The binder in this series covers a mixed patch on a (2Fe-2S) ferredoxin domain-containing protein from Cyanophyceae. Strands carrying both hydrophobic and charged side chains make up much of the site, joined by a glycine-containing loop and residues near both ends of the chain.

Target sequence: MVENSQVERRLLVCQNRTCRKQGSAKILAAFQAFDTPNIAVEKSGCLGQCGNGPMVLVLPEEIWYSHVHIDKVSAVVEKHLLGGVPVKKMLYS

The starting binder, an antibody Fv: VH: QVQLQESGPGLVKPSQTLSLTCSFSGFSLSEKDMGVGWIRQPSGKGLEWLAHIYWDDDKSYNPSLKSRLTISKDTSKNQVSLKITSVTAADTAVYFCAHEYHLRQYPGYWGQGTLVTVSS VL: DIQMTQSTSSLSASVGDRVTITCRASQSVYYSLNWYQQKPGKAVKLLIYYTAYLHSGVPSRFSGSGSGTDYTLTISSLQQEDFATYFCQQGQDLPYTFGQGTKLEIK

The two are predicted to dock like this:
């Protein structure tokens, strides 16, 4: 993904009805509260698998996380967004 | 390297069933999240997504053709088949198969396409 | 179905020009917007996924941007090999739908 290193990274939090019932509005706000330079935290529509929500997609890597509850947000930020290493235990499976 | 190749009859008469086969390499439908989709392009027209099938046999069809489409897979042969029943001249097109990865929401790697003509 | 509209069906430009191709969705697609290149007799090639990210092997002169319903593909310095038809595609809702294409002709 060398050609993508100049493009702003995105973390998309699903705000589809099912994901919102699972608390994804709080999850979006929690991600937005972190200082993550060069990473845009945005809402998305359905990411598929909304029954496994809250669903989160990290771009450009195309890494999907499932069951992203409030206690998992800091791990995604610290390890993946800032540390560059996806959180394997949270990967959509 | 992901590679896909379509095969089909070339010429089909109206009202018959069109059968297409996608043979692929570089991935397997035994692998989680792997899928194959079908897209067609009538002459001088745009692209129309038709159907996809995933490793777990999850299938989706374009509603505009849904009652006429059947997609299936043979995982051991690395093949996916598409059947279109009751064809008319409107089904004349180049047919492509493409690799789709579950959740990525797009056909990624495409075959070269195969022309199917529906004519008496 | 989400309708994708490419307002320009044909565009002429010279080698070295900056070219912009636009795409509009009938409803928001939340960055799930991809760009493809089609040359006669060749497989369709994915260029840009999720609005802005280059697919493997795509030259850096290609870029994408947009949000909501309005998206663009830009070629910063047109090359001879860029003569092709370009399609946008939304992946937000099934069925996936494509714009009707913009044919880029090199003068």
């Amino acid at each position: 993904m060398v050609e993508n290193s100049q493009v702003e990274r995105r973390l998309l939090v699903c705000q589809n009805r099912t994901c919102r019932k699972q608390g994804s509005a709080k999850i979006l706000a929690a991600f937005q509260a972190f200082d993550t330079p060069n990473i845009a935290v945005e809402k998305s529509g359905c990411l598929g698998q909304c029954g496994n929500g809250p669903m989160v997609l990290v771009l450009p890597e195309e890494i999907w996380y499932s069951h992203v509850h409030i206690d998992k947000v800091s791990a995604v930020v610290e390890k993946h967004l800032l540390g560059g290493v996806p959180v394997k235990k949270m990967l959509y499976s | 390297q992901v590679q896909l190749q379509e095969s089909g009859p070339g010429l089909v008469k109206p009202s018959q069933t069109l059968s297409l086969t996608c043979s692929f390499s570089g991935f397997s439908l035994s692998e989680k999240d792997m899928g194959v989709g079908w897209i067609r392009q009538p002459s001088g027209k745009g692209l129309e997504w038709l159907a996809h099938i995933y490793w777990d046999d999850d299938k989706s069809y374009n509603p505009s053709l849904k009652s006429r489409l059947t997609i299936s897979k043979d995982t051991s042969k690395n093949q996916v088949s598409l059947k279109i029943t009751s064809v008319t001249a409107a089904d004349t097109a180049v047919y492509f198969c493409a690799h789709e990865y579950h959740l990525r929401q797009y056909p990624g790697y495409w075959g070269q396409g195969t022309l199917v003509t529906v004519s008496s | 179905d989400i309708q994708m509209t490419q307002s320009t069906s044909s565009l002429s430009a010279s080698v070295g020009d900056r070219v912009t191709i636009t795409c509009r969705a009938s409803q928001s697609v939340y960055y799930s917007l991809n760009w493809y290149q089609q040359k006669p007799g060749k497989a369709v090639k994915l260029l840009i996924y999720y609005t802005a990210y280059l697919h493997s092997g795509v030259p850096s002169r290609f870029s994408g941007s947009g949000s909501g319903t309005d998206y663009t593909l830009t070629i910063s310095s047109l090359q001879q090999e860029d003569f092709a038809t370009y399609f946008c595609q939304q992946g937000q809702d099934l069925p996936y739908t494509f714009g009707q294409g913009t044919k880029l002709e090199i003068k």

Everything said here about structure and binding comes from computational prediction, with nothing measured. Residues are numbered sequentially along each chain, without an antibody numbering scheme. Each variant is built on and compared with the template, the best design so far, and only changes that improve on it carry forward.

## Light Ala52Val

The predicted consequence of light Ala52Val for complex formation is a loss. In CDR-L2, the alanine just grazes target Asn4, Val7 and Arg10. With valine, the binder cannot be placed reliably, so the cause is uncertain, though there may be little room for a branched side chain.

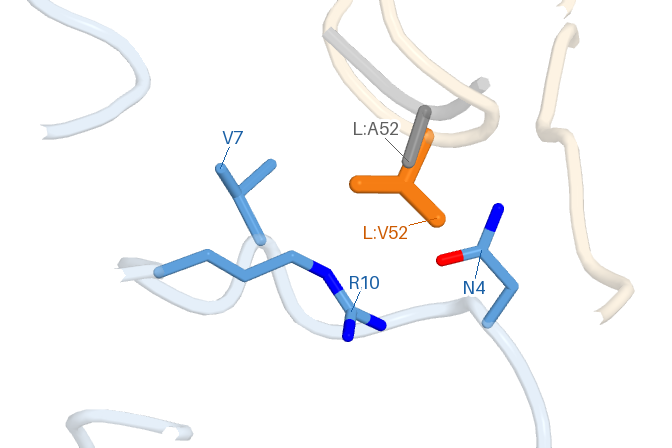
Light Ala52Val, with the old side chain in gray, the new one in orange, and target Asn4, Val7 and Arg10 in blue. Here and below, any dashes link polar atoms that lie close in one sampled model; a bond that most other predictions lack is treated as absent in the text.

## Light Tyr31His

Binding after light Tyr31His is predicted to be weaker. This CDR-L1 tyrosine rests against target Arg10, Leu12 and Glu42. The variant yields no dependable model, but a smaller, more polar ring plausibly covers that patch less well.

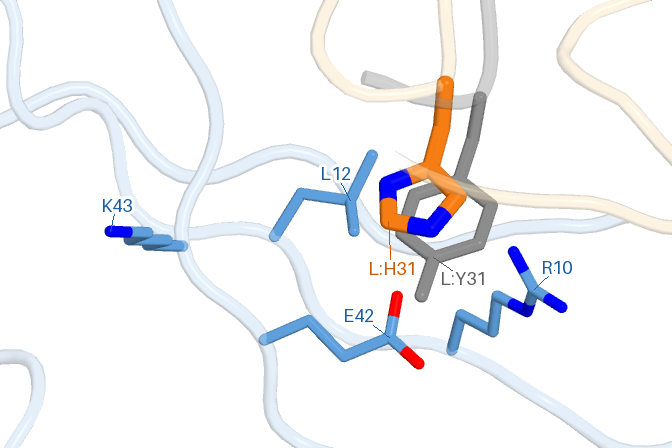
Light Tyr31His beside target Arg10, Leu12, Glu42 and Lys43.

## Heavy Tyr106Asp

When heavy Tyr106Asp is modeled, the complex is destabilized. The tyrosine, in CDR-H3, lies against target Glu62 and hydrogen bonds to it. Aspartate would bring one negative charge toward another, which may be why no convincing bound arrangement emerges.

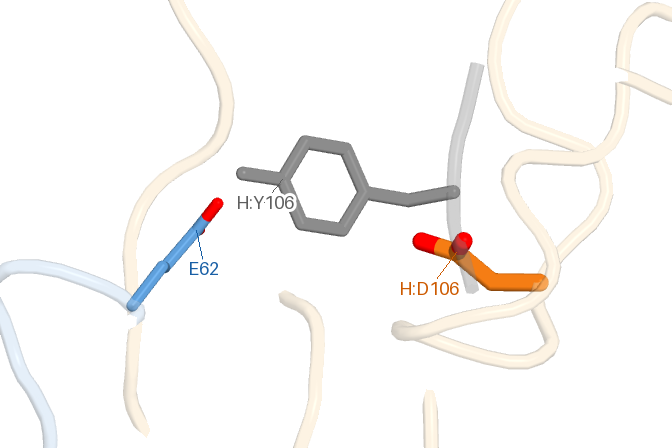
Heavy Tyr106Asp with target Glu62.

## Heavy Leu103Val

The heavy Leu103Val variant loses predicted strength against the template. This CDR-H3 leucine nestles against target Gly48, Gln49, Trp64 and Tyr92. Valine is also hydrophobic but may be too short to reach them, although the model is too uncertain to show this.

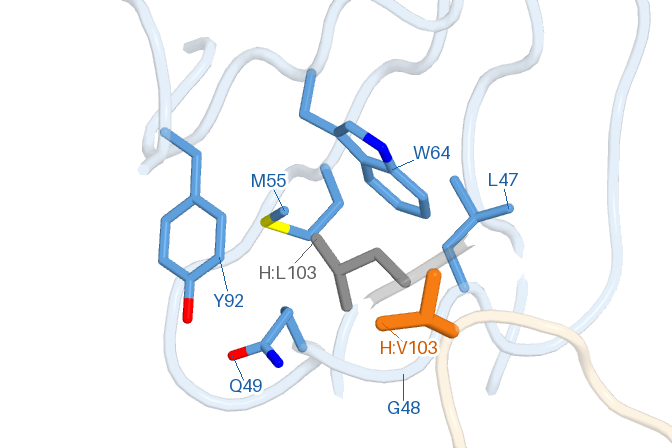
Heavy Leu103Val among target residues including Gly48, Gln49, Trp64 and Tyr92.

## Heavy Arg104Asn

If tested, heavy Arg104Asn is expected to come out behind the template. The CDR-H3 arginine leans on target Glu62 and Trp64 and forms a salt bridge with the glutamate. Asparagine has neither its charge nor its reach, a likely reason the binder's position becomes unclear.

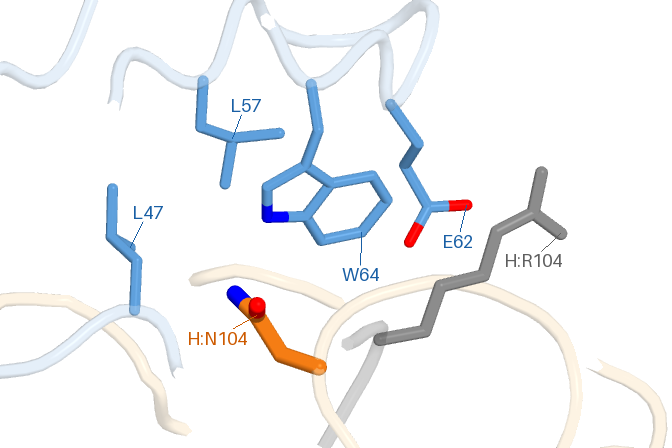
Heavy Arg104Asn, overlaid on the template's pose, near target Glu62 and Trp64.

## Heavy Leu103Thr + light Tyr53Met

Heavy Leu103Thr + light Tyr53Met is predicted to leave the binder holding the target less tightly. Heavy Leu103 normally meets target Trp64, Tyr92, Gly48 and Gln49. Light Tyr53, in CDR-L2, covers target Asn4, Val7, Leu59 and Pro60 and hydrogen bonds to the Glu8 backbone. No reliable structure results, and either change could be responsible.

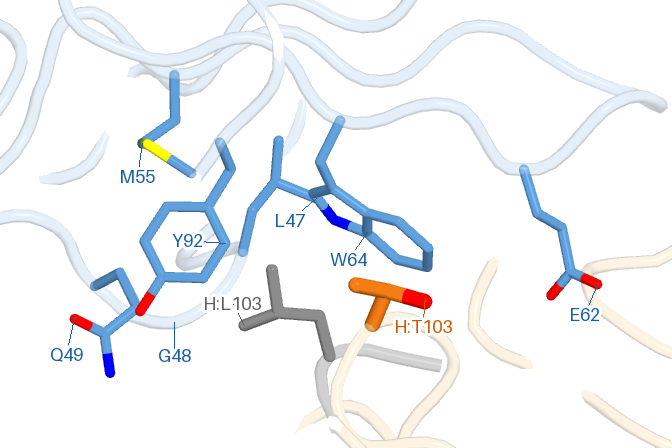
Heavy Leu103Thr, overlaid on the template's pose, near target Gln49, Trp64 and Tyr92.

## Heavy Tyr106Arg

For heavy Tyr106Arg, the computed effect on complex formation is a large gain. The tyrosine's hydrogen bond and packing with target Glu62 give way to a salt bridge, so this glutamate now pairs with both heavy Arg104 and heavy Arg106. Charge complementarity is the likely explanation, and it also fits the loss with aspartate.

Elsewhere, light Tyr50 picks up target Leu12, while heavy Leu103 lets go of target Gly48 and heavy Arg104 of target Trp64. This variant becomes the template.

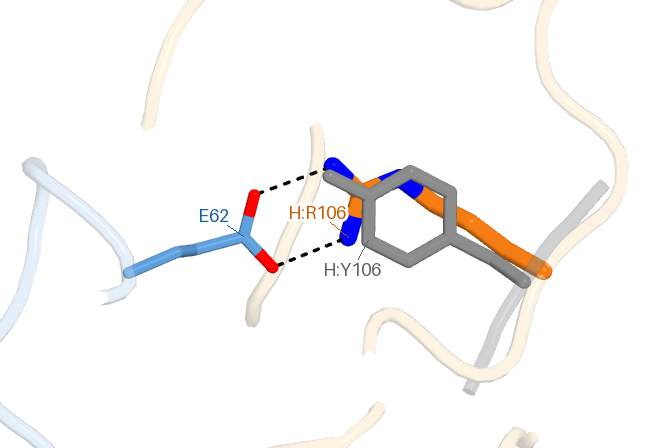
Heavy Tyr106Arg with target Glu62.

## Heavy Arg106Leu + light Tyr53Phe

Predicted binding after heavy Arg106Leu + light Tyr53Phe is far weaker. Leucine cannot form the salt bridge to target Glu62. Phenylalanine lacks the hydroxyl of light Tyr53, which in this template hydrogen bonds to the backbone of target Glu8 and Arg10. The complex is poorly defined, and the two effects cannot be separated.

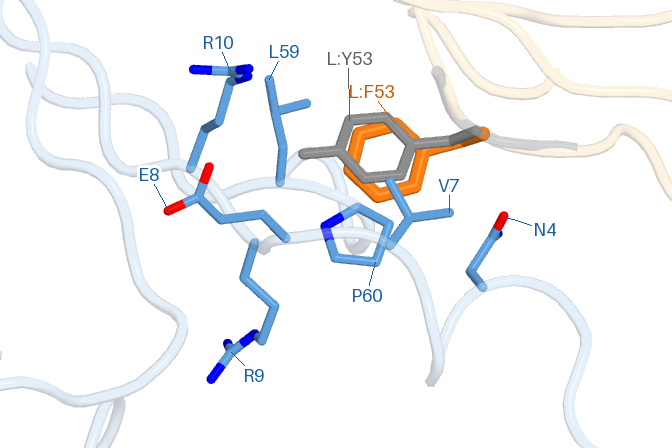
Light Tyr53Phe, overlaid on the template's pose, near target Glu8, Arg10, Leu59 and Pro60.

## Heavy Arg104Tyr

Modeling heavy Arg104Tyr greatly destabilizes the complex. The arginine's salt bridge to target Glu62 is no longer possible, and no trustworthy pose remains. Since both a small and a large neutral replacement fall behind, the positive charge probably matters.

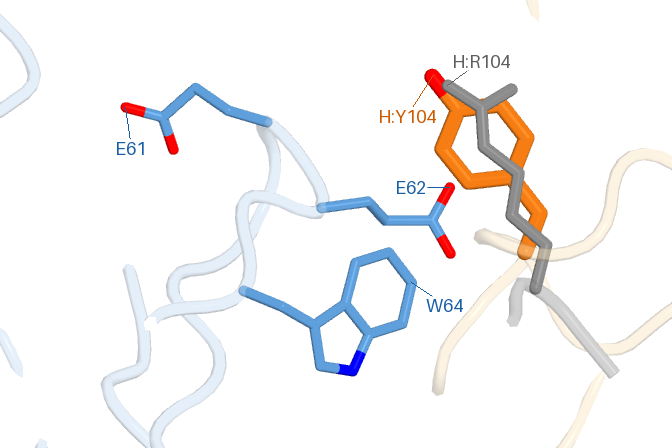
Heavy Arg104Tyr, overlaid on the template's pose, near target Glu61, Glu62 and Trp64.

## Light Leu54Tyr

The light Leu54Tyr variant gains predicted strength over the template. In CDR-L2, the leucine touches target Glu3 while its backbone hydrogen bonds to target Asn4. Tyrosine keeps that bond and lies against Asn4 and Val7, perhaps covering the target's N-terminal segment better. The change carries forward.

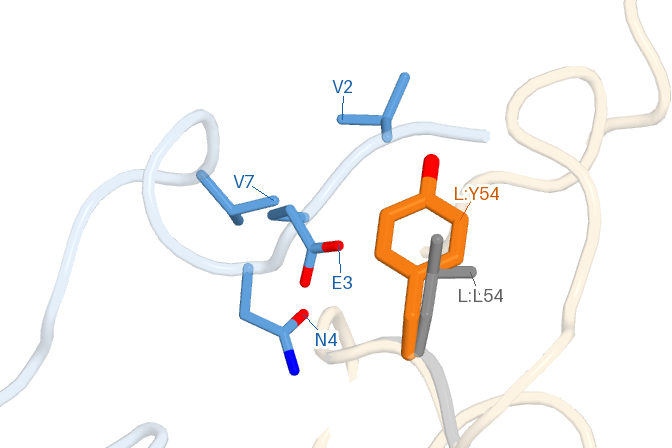
Light Leu54Tyr beside target Val2, Glu3, Asn4 and Val7.

## Light Gln92Asp

In a test, light Gln92Asp is expected to finish behind the template. The CDR-L3 glutamine sits against target Gly45, whereas aspartate only brushes Gly45, Cys46 and Leu47. A shorter, charged side chain seems a poorer match for this uncharged stretch of loop.

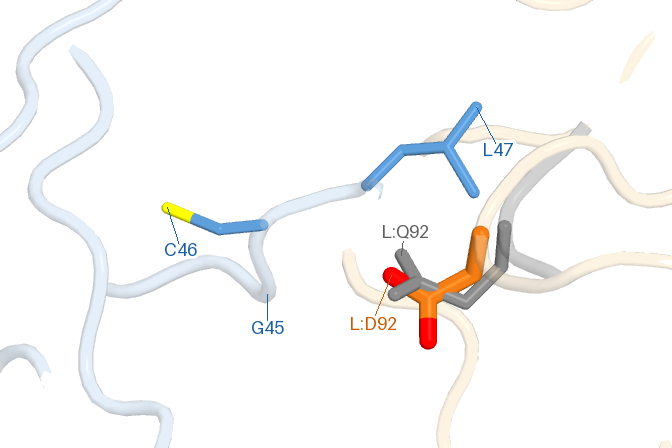
Light Gln92Asp beside target Gly45, Cys46 and Leu47.

## Light Tyr53Arg

By prediction, light Tyr53Arg leaves the binder attached far less tightly. The tyrosine combines packing against target Asn4, Val7, Leu59 and Pro60 with hydrogen bonds to the target backbone. Arginine can donate hydrogen bonds too, but probably suits the hydrophobic residues poorly. Its own contacts cannot be read with confidence.

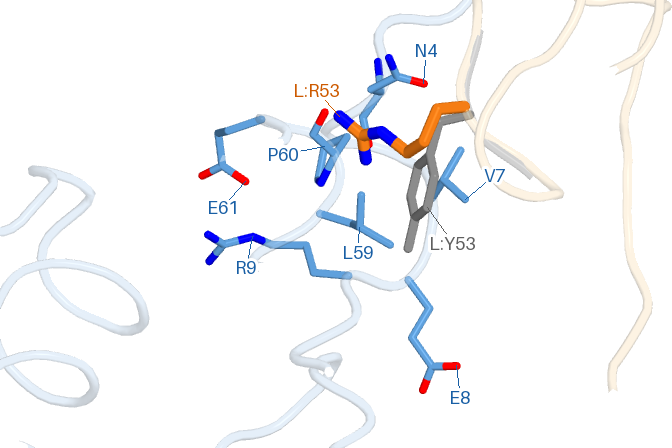
Light Tyr53Arg, overlaid on the template's pose, near target Asn4, Val7, Leu59 and Pro60.

## Heavy Leu103Gly

Heavy Leu103Gly brings a large predicted loss in complex formation. Glycine removes the side chain that meets target Gln49, Trp64 and Tyr92, and the model settles on no clear complex. Together with the valine result, this suggests that the site needs leucine's bulk and reach.

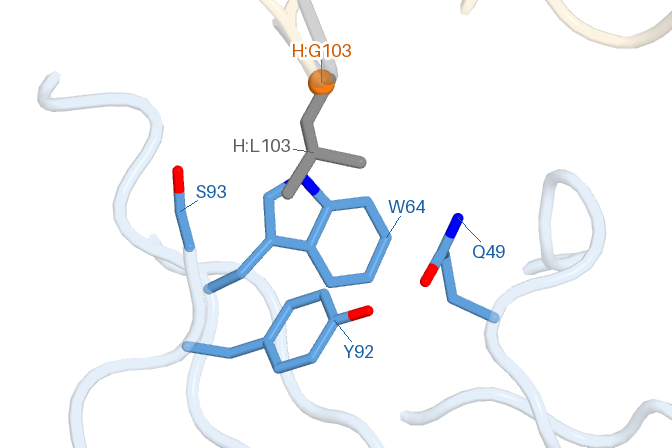
Heavy Leu103Gly, overlaid on the template's pose, near target Gln49, Trp64, Tyr92 and Ser93.

## Heavy Lys32Leu

After heavy Lys32Leu, computed binding is much weaker. This CDR-H1 lysine rests on Ser93, the last residue of the target sequence, and the leucine variant cannot be positioned reliably. So modest a contact does not explain the size of the loss.

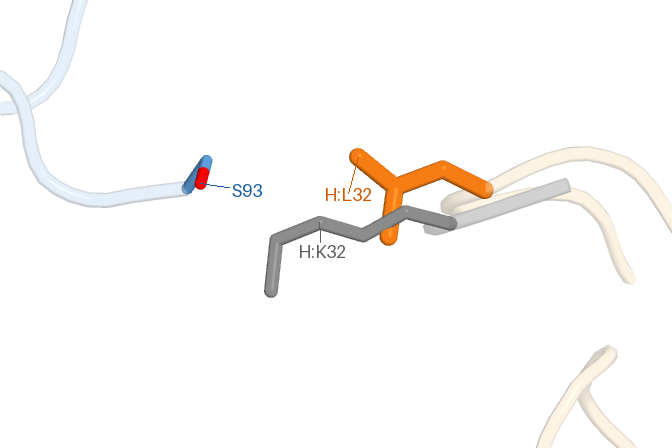
Heavy Lys32Leu with target Ser93.

## Light Tyr31Phe + light Tyr50Val

With light Tyr31Phe + light Tyr50Val, the modeled complex is strongly destabilized. Light Tyr31 covers target Arg10, Leu12 and Glu42, while light Tyr50, in CDR-L2, spans target Leu12, Leu57 and Leu59. One change removes a hydroxyl and the other a whole ring. The resulting structure is uncertain, and neither change can be blamed alone.

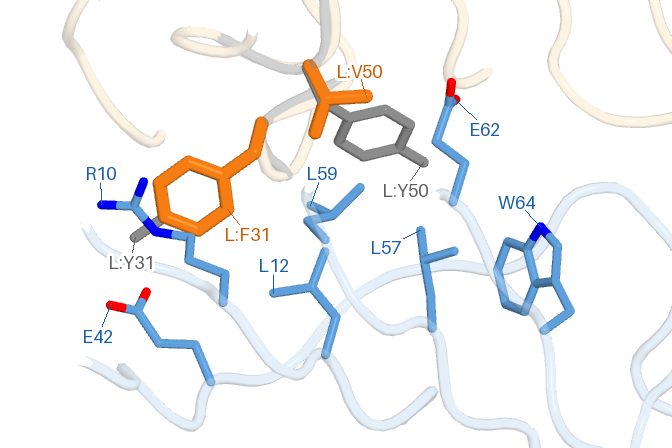
Light Tyr31Phe + light Tyr50Val, overlaid on the template's pose, near target Arg10, Leu12, Glu42, Leu57 and Leu59.

## Heavy Asp33Gly + heavy Gln105Lys

The interaction made by heavy Asp33Gly + heavy Gln105Lys gains predicted strength over the template. In CDR-H1, the aspartate only skims target Ser93, and glycine makes no lasting contact. In CDR-H3, the glutamine lies against target Leu47, while lysine hydrogen bonds to the backbone of target Cys46.

Lysine's amino group suits a backbone carbonyl, and both changes make the binder more positive, which may help on a site that includes target Glu62. Neither is tried alone, so they share the credit and both enter the template.

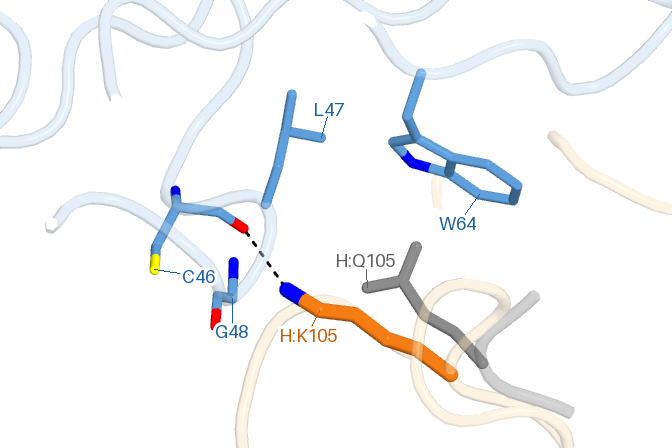
Heavy Gln105Lys beside target Cys46, Leu47, Gly48 and Trp64.

## Light Tyr54Leu

If tested, light Tyr54Leu is expected to come out about level with the template. Going back to leucine gives up packing against target Glu3, Asn4 and Val7 but preserves the backbone hydrogen bond to Asn4. The contacts do not explain why tyrosine's earlier advantage fades here. The template keeps the tyrosine.

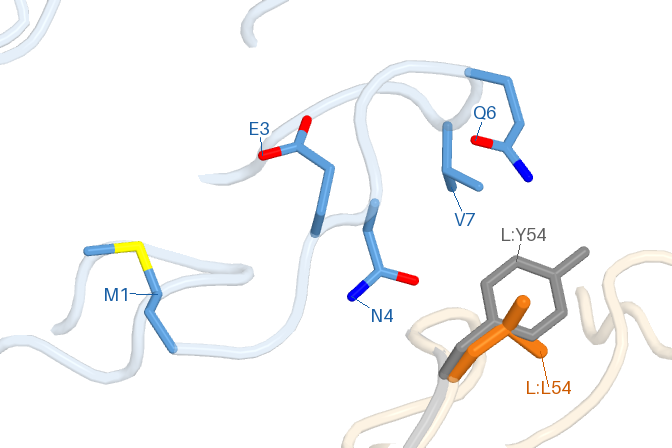
Light Tyr54Leu near target Glu3, Asn4 and Val7.

## The resulting design

The best design overall carries heavy Asp33Gly + heavy Gln105Lys + heavy Tyr106Arg + light Leu54Tyr. Its predicted binding ranks far above that of the start, and its interface is modeled with confidence.

Its sequence: VH: QVQLQESGPGLVKPSQTLSLTCSFSGFSLSEKGMGVGWIRQPSGKGLEWLAHIYWDDDKSYNPSLKSRLTISKDTSKNQVSLKITSVTAADTAVYFCAHEYHLRKRPGYWGQGTLVTVSS VL: DIQMTQSTSSLSASVGDRVTITCRASQSVYYSLNWYQQKPGKAVKLLIYYTAYYHSGVPSRFSGSGSGTDYTLTISSLQQEDFATYFCQQGQDLPYTFGQGTKLEIK

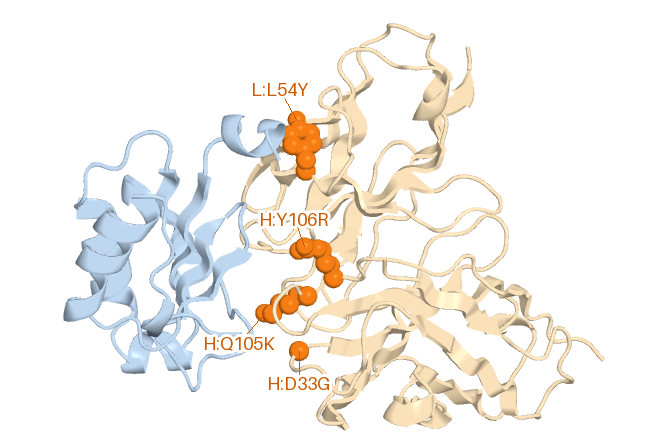
The whole final complex, with the target in pale blue, the binder in pale orange and the side chains that differ from the start as orange spheres.

## What this target wants

The predictions favor positive charge facing target Glu62, supplied by arginines at heavy 104 and 106. Beside them, heavy 103 does best with leucine, a hydrophobic side chain long enough to reach target Gln49, Trp64 and Tyr92. Lysine is preferred to leucine at heavy 32, next to target Ser93. Lysine at heavy 105, bonded to the target Cys46 backbone, is favored in combination with glycine at heavy 33.

On the light chain, the models favor a set of tyrosines. Light Tyr53 joins hydrophobic packing to hydrogen bonds with the target backbone, and light Tyr31 covers the mixed patch around target Leu12. Light Tyr50 lies across the target's leucines, though it is never changed alone, and light Tyr30 and Tyr49 add contacts whose importance is untested. Light 54 is more forgiving, with tyrosine ahead of leucine in one setting and level in another.

The predictions argue against aspartate at heavy 106 or light 92, neutral replacements at heavy 104, and shorter side chains at heavy 103. They also disfavor histidine at light 31, arginine at light 53, and valine in place of the small alanine at light 52.